Antibody variants against a Hymenobacter HMA domain-containing protein

The target is an HMA domain-containing protein from Hymenobacter: MTTPTPDPAAHLSQIVRYSLQLPAMVDPASLATVRTLLMDHHLVVDRVVPGEALVASATSSDPDWPAIKLALQEAGYPLIHTTTVDD

The starting antibody Fv, numbered sequentially along each chain: VH: QVQLVQSGAEVKKPGSSVKVSCKASGYNITDLNLSWVRQAPGQGLEYLGIIFTYQDVTNYNEKFKGRVTITADKSTSTAYMELSSLRSEDTAVYYCARQGYSTVGEEGGLSVWGQGTMVTVSS VL: DVVMTQSPLSLPVTLGQPASISCRSSQSLVDSSGYSRLYWFQQRPGQSPRRLIYEGSNRASGVPDRFSGSGSGTDFTLKISRVEAEDVGVYYCMQYKTFTHTFGQGTKLEIK

Structure prediction before any mutation:
């Protein structure tokens, strides 16, 4: 993933969004669990619906995708693929 | 229920700044994402910016970049919007509104609005 | 920026009759999951806006069932099946496919 790193304390003029495909995330409890997990890995959550989360980085660094993927997999919600969404 | 209560009306001179507060009650710390929208008299709605308070990240409308600053104090559940270098065309009602996330419920899309704060800029 | 265009801008309606407001976007509002990023708001005179419809067609809690939203892609419609006196106000569509929210110009509904 080659994306701009947002400045967490700055005025952002551009934010890259990511669509995360999470087919195991299908009920309200799983949506809540995944949302908190993503936020704890420094992501802003814009949408979380069955099968998909739409997020952006909350820091000046790129998302730690290896850590995020591992955490999601260990929680039972394997990340199938990620797509960037132009703003 | 989430409620948003804003600070009172302000009268300002051109060139000055205004800081409007928006206090959330019924607050869930993971849900405090607040958009700011303004409405000049007799005109439509115009987006200023948003703050995602969990991560303390902002996004601003390019029209206002450099003049608008949005902040939040999680300990008081209060967001602030400051607009600097005021001009007469900044006369408007300023609203905060909850920009939730979309889920299986109805939390997204400016679901709760503050009562508005009239800011009048006159010489 | 995504440009939102409403029509009509002024809508006089007889009490009890239907009303229809159109909203058109300069680009598709369907996200990668197939959801429409389109919202409708009502602003009664002297009041803050109130959300009526989220995600194109879903009625917000507490909104009477005479209000409905439809459409997809770039063309969306808000309908009021039977206009009541309390429906007087300005109606706005808004997109949130991009972080920068953009609104239509507003449609002023009035009783003739």
């Amino acid at each position: 993933m080659t994306t701009p790193t947002p400045d967490p304390a700055a005025h952002l003029s551009q934010i890259v969004r990511y669509s995360l495909q999470l087919p195991a995330m299908v009920d309200p409890a799983s949506l809540a669990t995944v949302r908190t997990l993503l936020m704890d890995h420094h992501l802003v959550v814009d949408r979380v619906v069955p099968g998909e989360a739409l997020v952006a980085s909350a820091t000046s660094s790129d998302p730690d995708w290896p850590a995020i993927k591992l955490a999601l997999q260990e929680a039972g919600y394997p990340l199938i693929h990620t797509t960037t969404v132009d703003d | 229920q989430v409620q948003l209560v804003q600070s009172g009306a302000e009268v300002k001179k051109p060139g000055s700044s205004v800081k409007v507060s928006c206090k959330a009650s019924g607050y869930n710390i993971t849900d405090l994402n607040l958009s700011w929208v303004r409405q000049a008299p007799g005109q439509g709605l115009e987006y200023l910016g948003i703050i995602f308070t969990y991560q303390d990240v902002t996004n601003y409308n390019e029209k206002f970049k450099g003049r608008v600053t949005i902040t939040a104090d999680k300990s008081t559940s209060t967001a602030y919007m400051e607009l600097s270098s005021l001009r007469s065309e900044d006369t408007a009602v300023y609203y905060c509104a909850r920009q939730g996330y979309s889920t299986v419920g109805e939390e997204g899309g400016l679901s709760v609005w503050g009562q508005g704060t009239m800011v009048t800029v006159s010489s | 920026d995504v440009v939102m265009t409403q029509s009509p801008l002024s809508l006089p309606v007889t009490l009890g009759q239907p009303a229809s407001i159109s909203c058109r976007s300069s680009q598709s509002l369907v996200d990668s999951s197939g959801y429409s990023r389109l919202y409708w708001f009502q602003q009664r005179p002297g009041q803050s806006p109130r959300r009526l419809i989220y995600e194109g067609s879903n009625r917000a809690s507490g909104v009477p069932d005479r209000f409905s939203g439809s459409g997809s892609g770039t063309d969306f419609t808000l309908k009021i099946s039977r206009v009541e006196a309390e429906d007087v106000g300005v109606y706005y569509c808004m997109q949130y496919k991009t972080f920068t929210h953009t609104f239509g110009q507003g449609t002023k509904l009035e009783i003739k």

All structures and effects on binding here are computed predictions, not measurements.

What happens with heavy D to Y at position 56, heavy V to M at position 104 and light E to Q at position 55?

Result: The variant is predicted to strongly destabilize the complex, so the starting design remains the template, the best design so far. There, heavy D56 grazes target P8, heavy V104 rests against target L31 and P50, and light E55 forms a salt bridge with target R47. Glutamine lacks the charge for that bridge, but the variant has no reliable pose to confirm a cause.

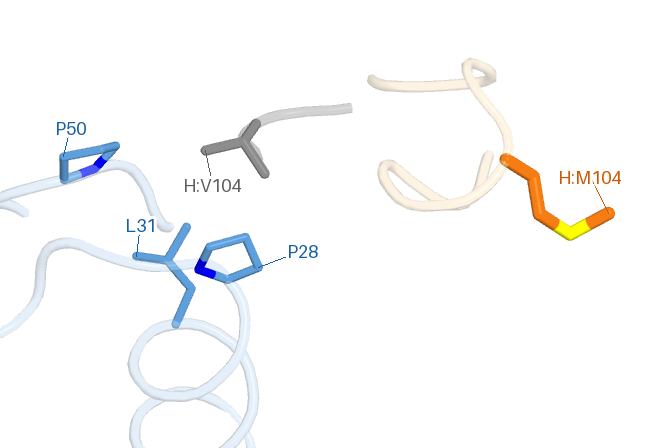
Heavy V to M at position 104, overlaid on the template's pose, with the old side chain gray, the new orange, and target P28, L31 and P50 blue. In every panel, a dashed line is a polar contact in that particular model; the text follows the consensus of the predictions, so the two can differ.

What about three heavy substitutions: Y to N at position 54, Q to H at position 55 and S to W at position 102?

Result: They are predicted to destabilize the complex. In the template, heavy Y54 hydrogen bonds to target D40, heavy Q55 to the backbone of target L43, and heavy S102, backbone to backbone, to target D46 and V48. The new side chains may fit this network poorly, though their placement is uncertain.

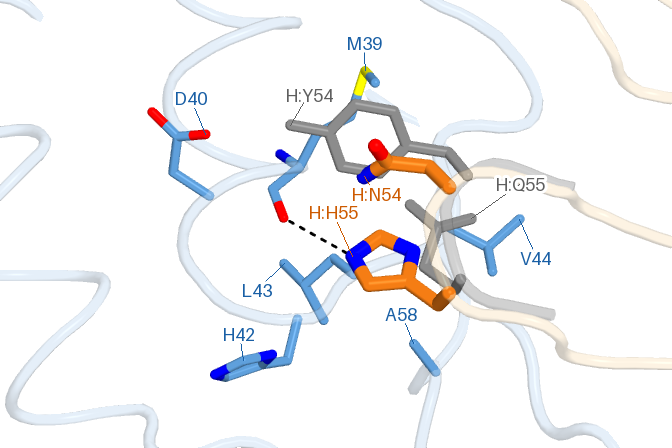
Heavy Y to N at position 54 and Q to H at position 55, with target M39, D40, L43 and V44.

How do heavy F to W at position 52, heavy N to Q at position 59 and light E to S at position 55 fare?

Result: Marked destabilization is predicted. Heavy F52 lies against target V44, where tryptophan may be too bulky, while heavy N59 only brushes target L12 and I15. Light S55 cannot keep the salt bridge to target R47. Without a dependable pose, these explanations remain tentative.

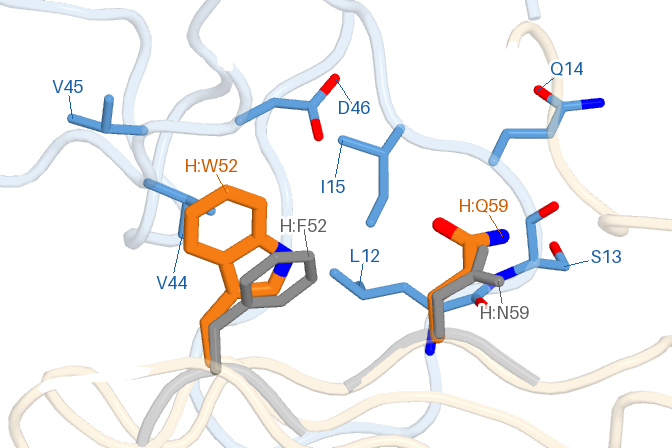
Heavy F to W at position 52 and N to Q at position 59, overlaid on the template's pose, with target L12, I15 and V44.

What follows from heavy S to L at position 102, light R to H at position 37 and light F to L at position 99?

Result: This set is predicted to greatly destabilize the complex. Light R37 pairs with target D46, and light F99 covers target I15, R17, D46 and A56. The new pose is unresolved, but a mostly neutral histidine and a smaller leucine could weaken both contacts.

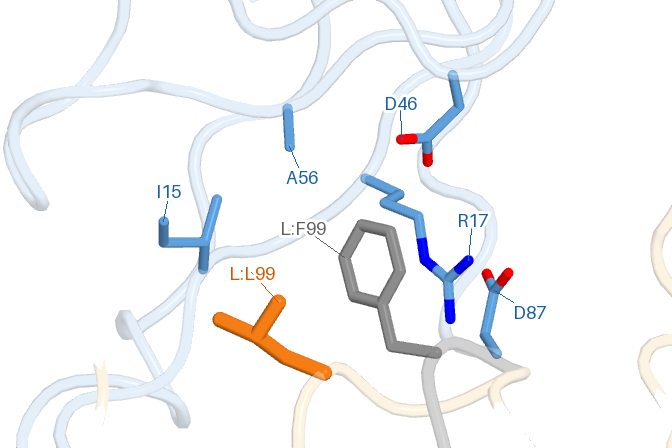
Light F to L at position 99, with target I15, R17, D46 and A56.

And heavy F to L at position 52 with light F to P at position 99?

Result: The pair is predicted to destabilize the complex severely. The rings that meet target V44 and the patch around target I15 both disappear, and no trustworthy pose emerges. Lost nonpolar contact is a plausible cause, as is proline's constraint on the loop.

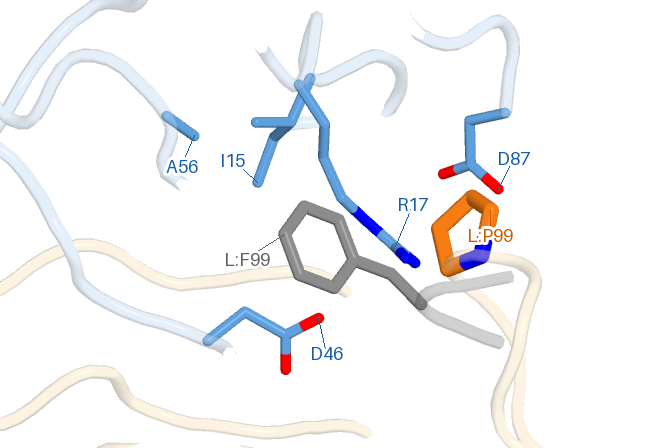
Light F to P at position 99, overlaid on the template's pose, with target I15, R17, D46 and A56.

What comes of heavy N to W at position 59, heavy V to T at position 104 and light Y to D at position 96?

Result: The variant is predicted to stabilize the complex and becomes the template. In a shifted pose, heavy W59 settles against target L12, which asparagine hardly reaches. Heavy T104 retains little of valine's contact, and light D96 has no steady partner. Burying leucine under a broad ring may outweigh those losses, although no substitution is tested alone.

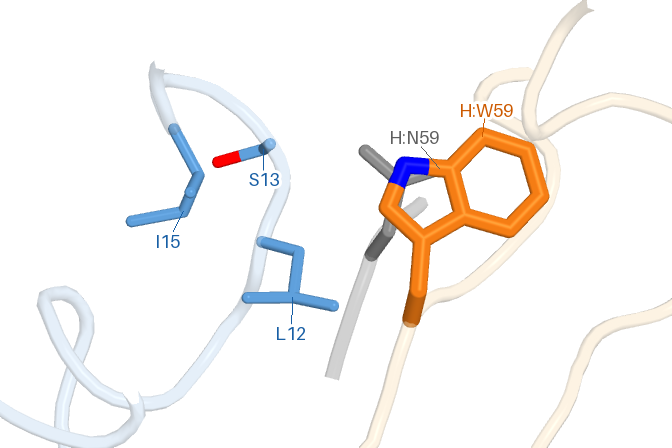
Heavy N to W at position 59, with target L12, S13 and I15.

What do heavy G to E at position 105 and light Y to R at position 39 do?

Result: They are predicted to stabilize the complex, and both carry forward. Neither new residue touches the target steadily, so their own contacts do not explain the gain. The pose moves: heavy T58 gains hydrogen bonding with the backbone of target A10 and heavy Y101 reaches target M39, while light E55 loses its bridge to target R47.

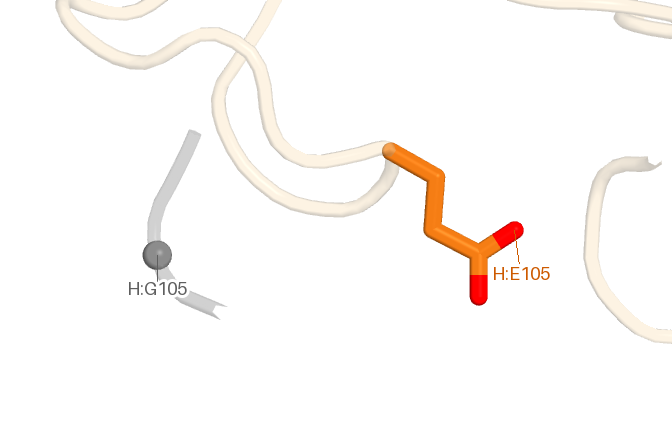
Heavy G to E at position 105, with the earlier binder overlaid on the new pose and no target residue close enough to draw.

How does this template respond to heavy W to N at position 59, heavy E to F at position 105 and light S to K at position 33?

Result: A large destabilization is predicted. Heavy N59 gives up tryptophan's packing against target L12 and I15, and heavy F105 finds no steady contact. Light K33 leans on target E52 but loses serine's hydrogen bond and forms no salt bridge: nearby opposite charges do not always pair.

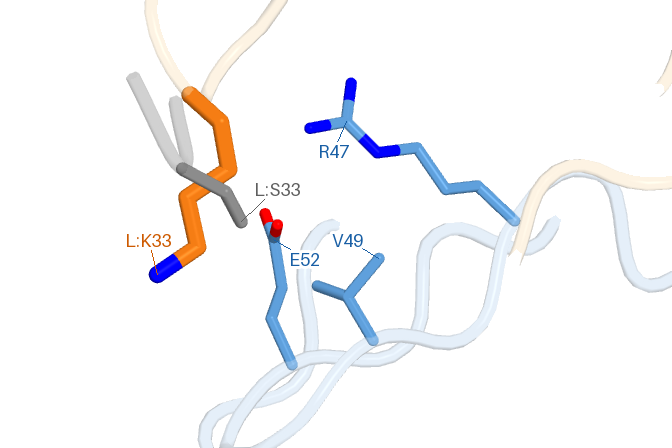
Light S to K at position 33, with target R47, V49 and E52.

What if light S to K at position 33 accompanies heavy W to R at position 59 and heavy Y to F at position 101?

Result: The combination is predicted to sharply destabilize the complex. Heavy R59 trades target L12 and I15 for a salt bridge with target D87. As the pose shifts, heavy F101 only skims the site where tyrosine rests on target R35, M39 and V45, and light K33 scarcely meets target E52. The new bridge apparently cannot offset these losses.

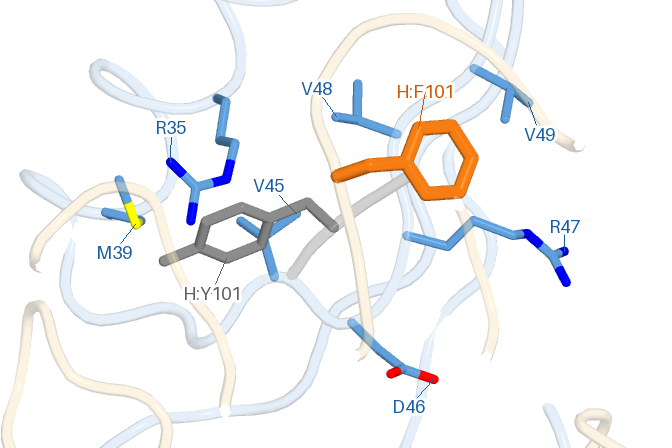
Heavy Y to F at position 101, with target R35, M39, V45 and V48.

What about heavy Y to F at position 101 with heavy S to Y at position 102?

Result: This pair is predicted to destabilize the complex. Heavy F101 keeps the ring's packing but loses its backbone hydrogen bond with target V48, while heavy Y102 bonds to the backbone of target D46 and V48. That exchange hardly explains the outcome; the loss of heavy T58's bonds to target A10 may contribute.

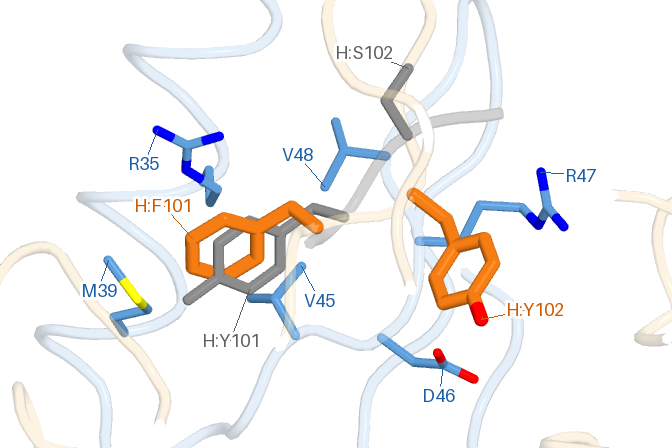
Heavy Y to F at position 101 and S to Y at position 102, with target R35, M39, D46 and V48.

How do heavy V to I at position 57, heavy Y to V at position 101 and light Y to K at position 35 compare with the template?

Result: They are predicted to strongly destabilize the complex. Heavy I57 moves from target L12 and V44 to A58, heavy V101 leaves the patch around target M39 for R47, and light K35 loses tyrosine's contact with target V49. Removing two rings probably leaves these nonpolar surfaces poorly covered.

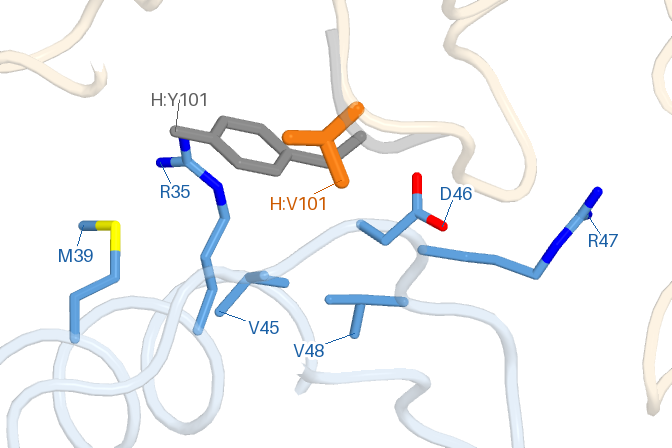
Heavy Y to V at position 101, with target R35, M39, V45 and R47.

What happens when the heavy chain takes W to N at position 59, Y to P at position 101 and E to D at position 106?

Result: Destabilization is predicted. Heavy N59 still meets target L12 but not I15, heavy P101 loses all of tyrosine's steady contacts, and heavy position 106 has none either way. The shifted pose adds hydrogen bonds from heavy D31 to target R35 and heavy N33 to target V45, perhaps softening the loss.

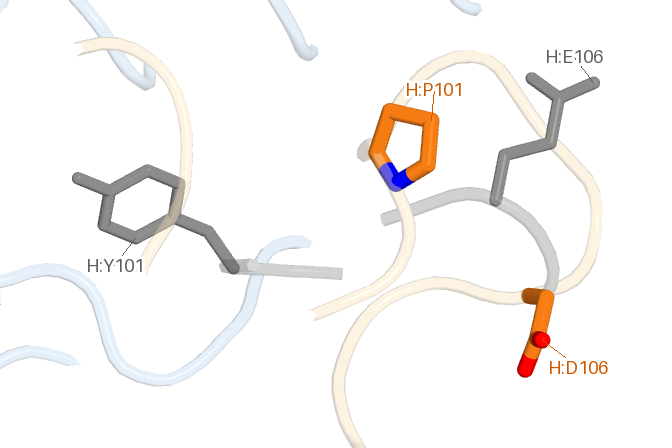
Heavy Y to P at position 101 and E to D at position 106, with the earlier binder overlaid on the new pose and no target residue close enough to draw.

And heavy N to T at position 33, heavy Y to H at position 101 and light Y to R at position 35?

Result: These are predicted to greatly destabilize the complex. Heavy N33 has only a glancing contact with target V45, whereas the tyrosines cover target M39, V45 and V49. More polar replacements may suit those surfaces badly, but the variant cannot be placed reliably.

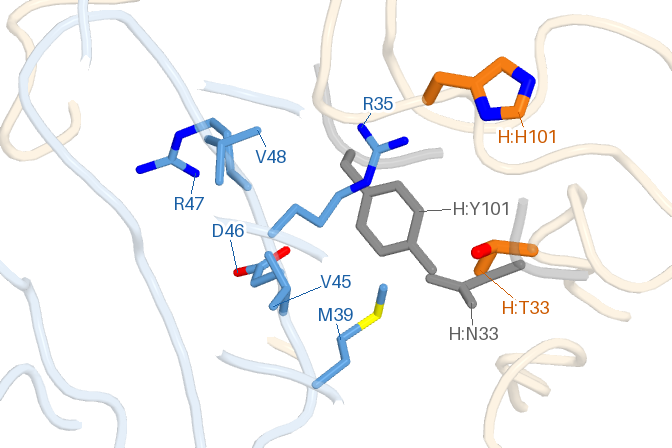
Heavy N to T at position 33 and Y to H at position 101, overlaid on the template's pose, with target R35, M39 and V45.

What follows from heavy Q to F at position 55, heavy Y to F at position 101 and light T to K at position 98?

Result: The prediction is a strongly destabilized complex. Heavy F55 touches more of the target but forfeits glutamine's hydrogen bond to the backbone of target L43. Light K98 reaches target D87, while heavy F101 loosens and heavy Y54 loses its bond to target D40. Extra packing seems a poor replacement for these specific contacts.

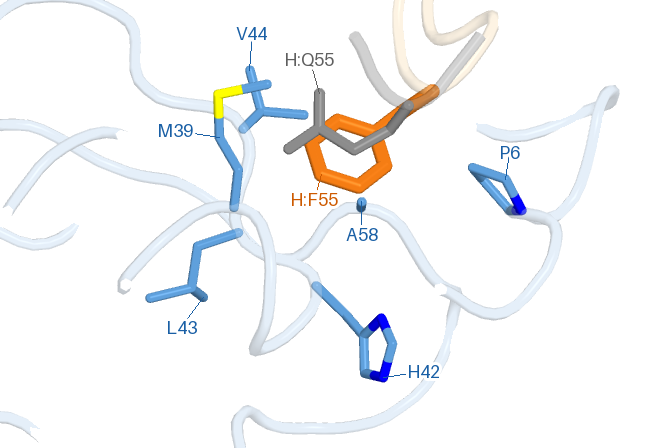
Heavy Q to F at position 55, with target M39, H42, L43, V44 and A58.

How do heavy F to W at position 52, heavy T to R at position 58 and light R to K at position 37 fare?

Result: Together they are predicted to destabilize the complex severely. Heavy W52 keeps target V44 but loses L12, heavy R58 drops the backbone bonds with target A10 and L12, and light K37 stays near the like charge of target R47 without arginine's packing. Added bulk in the heavy loop may drive the accompanying shift in pose.

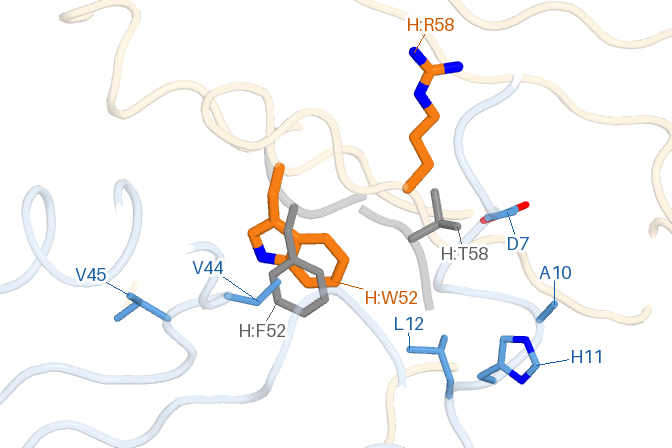
Heavy F to W at position 52 and T to R at position 58, with target A10, L12 and V44.

What comes of heavy Y to F at position 54, heavy W to F at position 59 and light D to R at position 31?

Result: Strong destabilization is predicted. Heavy F54 lacks the hydroxyl for bonding to target D40, heavy F59 offers target L12 and I15 a smaller ring, and light R31 reverses a charge that pairs with target R47. Any of these could matter, and the pose is too uncertain to say which.

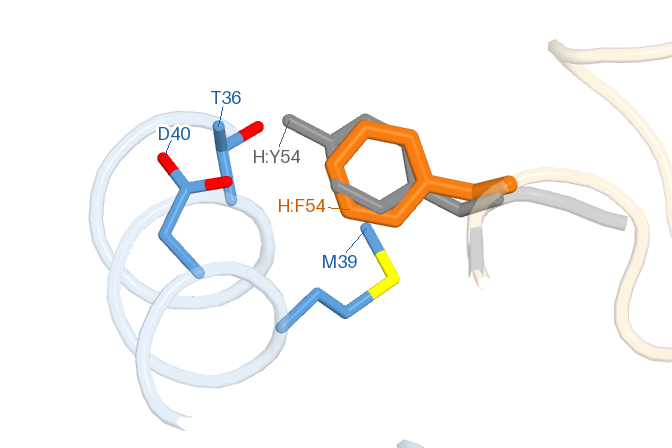
Heavy Y to F at position 54, overlaid on the template's pose, with target T36, M39 and D40.

What about heavy T to Q at position 58, light S to D at position 33 and light R to Y at position 39?

Result: The variant is predicted to stabilize the complex and takes over as the template. Target R47 gains salt bridges with light D33 and E55 and a hydrogen bond from the restored light Y39, while light D31 switches from target R47 to R17. This network plausibly outweighs the backbone bonds lost at heavy position 58 and the closeness of light D33 to the negative target E52.

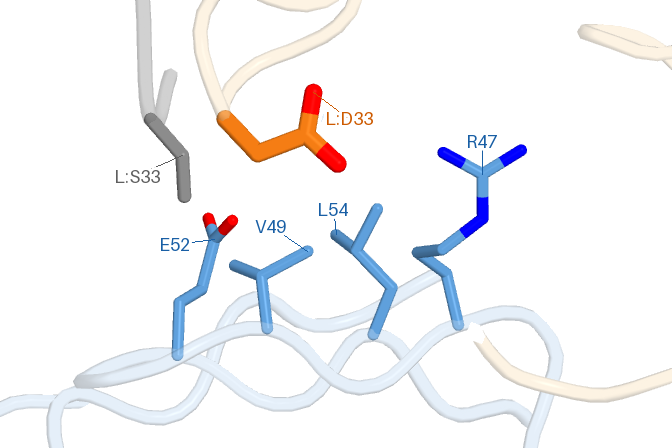
Light S to D at position 33, with target R47, V49, E52 and L54.

What do heavy Y to E at position 54, heavy W to K at position 59 and light Q to N at position 27 do?

Result: They are predicted to sharply destabilize the complex. Heavy E54 keeps target M39 but loses T36 and D40, possibly repelled by the latter. Heavy K59 meets target L12 but not I15, and light N27 loses only a faint contact with target D87. Charged side chains appear to stand in poorly for the two rings.

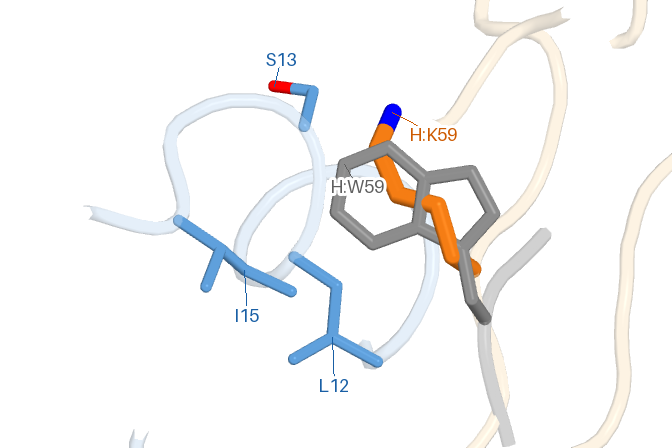
Heavy W to K at position 59, with target L12, S13 and I15.

The best design carries heavy Q58, W59, T104 and E105 with light D33 and D96, and is predicted to form a far more stable complex than the start: VH: QVQLVQSGAEVKKPGSSVKVSCKASGYNITDLNLSWVRQAPGQGLEYLGIIFTYQDVQWYNEKFKGRVTITADKSTSTAYMELSSLRSEDTAVYYCARQGYSTTEEEGGLSVWGQGTMVTVSS VL: DVVMTQSPLSLPVTLGQPASISCRSSQSLVDSDGYSRLYWFQQRPGQSPRRLIYEGSNRASGVPDRFSGSGSGTDFTLKISRVEAEDVGVYYCMQDKTFTHTFGQGTKLEIK

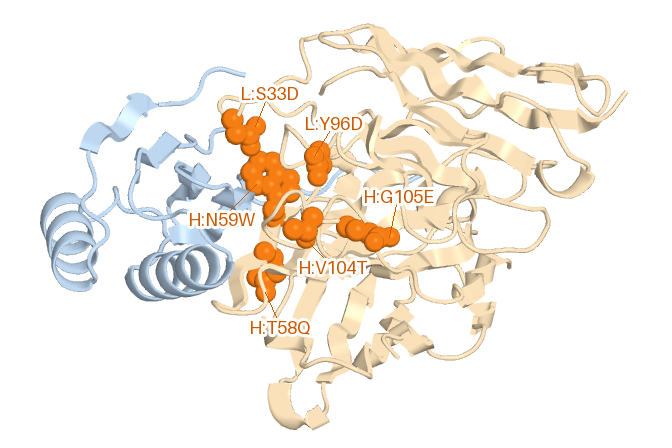
The whole final complex, with the target pale blue, the binder pale orange and side chains that differ from the start as orange spheres.

The predictions favor aromatic side chains over this target's nonpolar patches: heavy W59 on target L12 and I15, heavy F52 on target V44, heavy Y101 on target R35, M39 and V45, light Y35 on target V49, and light F99 on target I15. Alongside these, they favor side chains that both pack and hydrogen bond, as heavy Y54 does at target D40 and heavy Q55 around target L43 and V44. Among the target's charges, they favor light D33, E55 and Y39 around target R47, light D31 opposite target R17, and light R37 opposite target D46.

They disfavor replacing those rings, even with similar ones, adding bulk at heavy position 102, and placing positive charges at light positions 31, 33 or 35. Because the substitutions always come in groups, each of these preferences is an inference.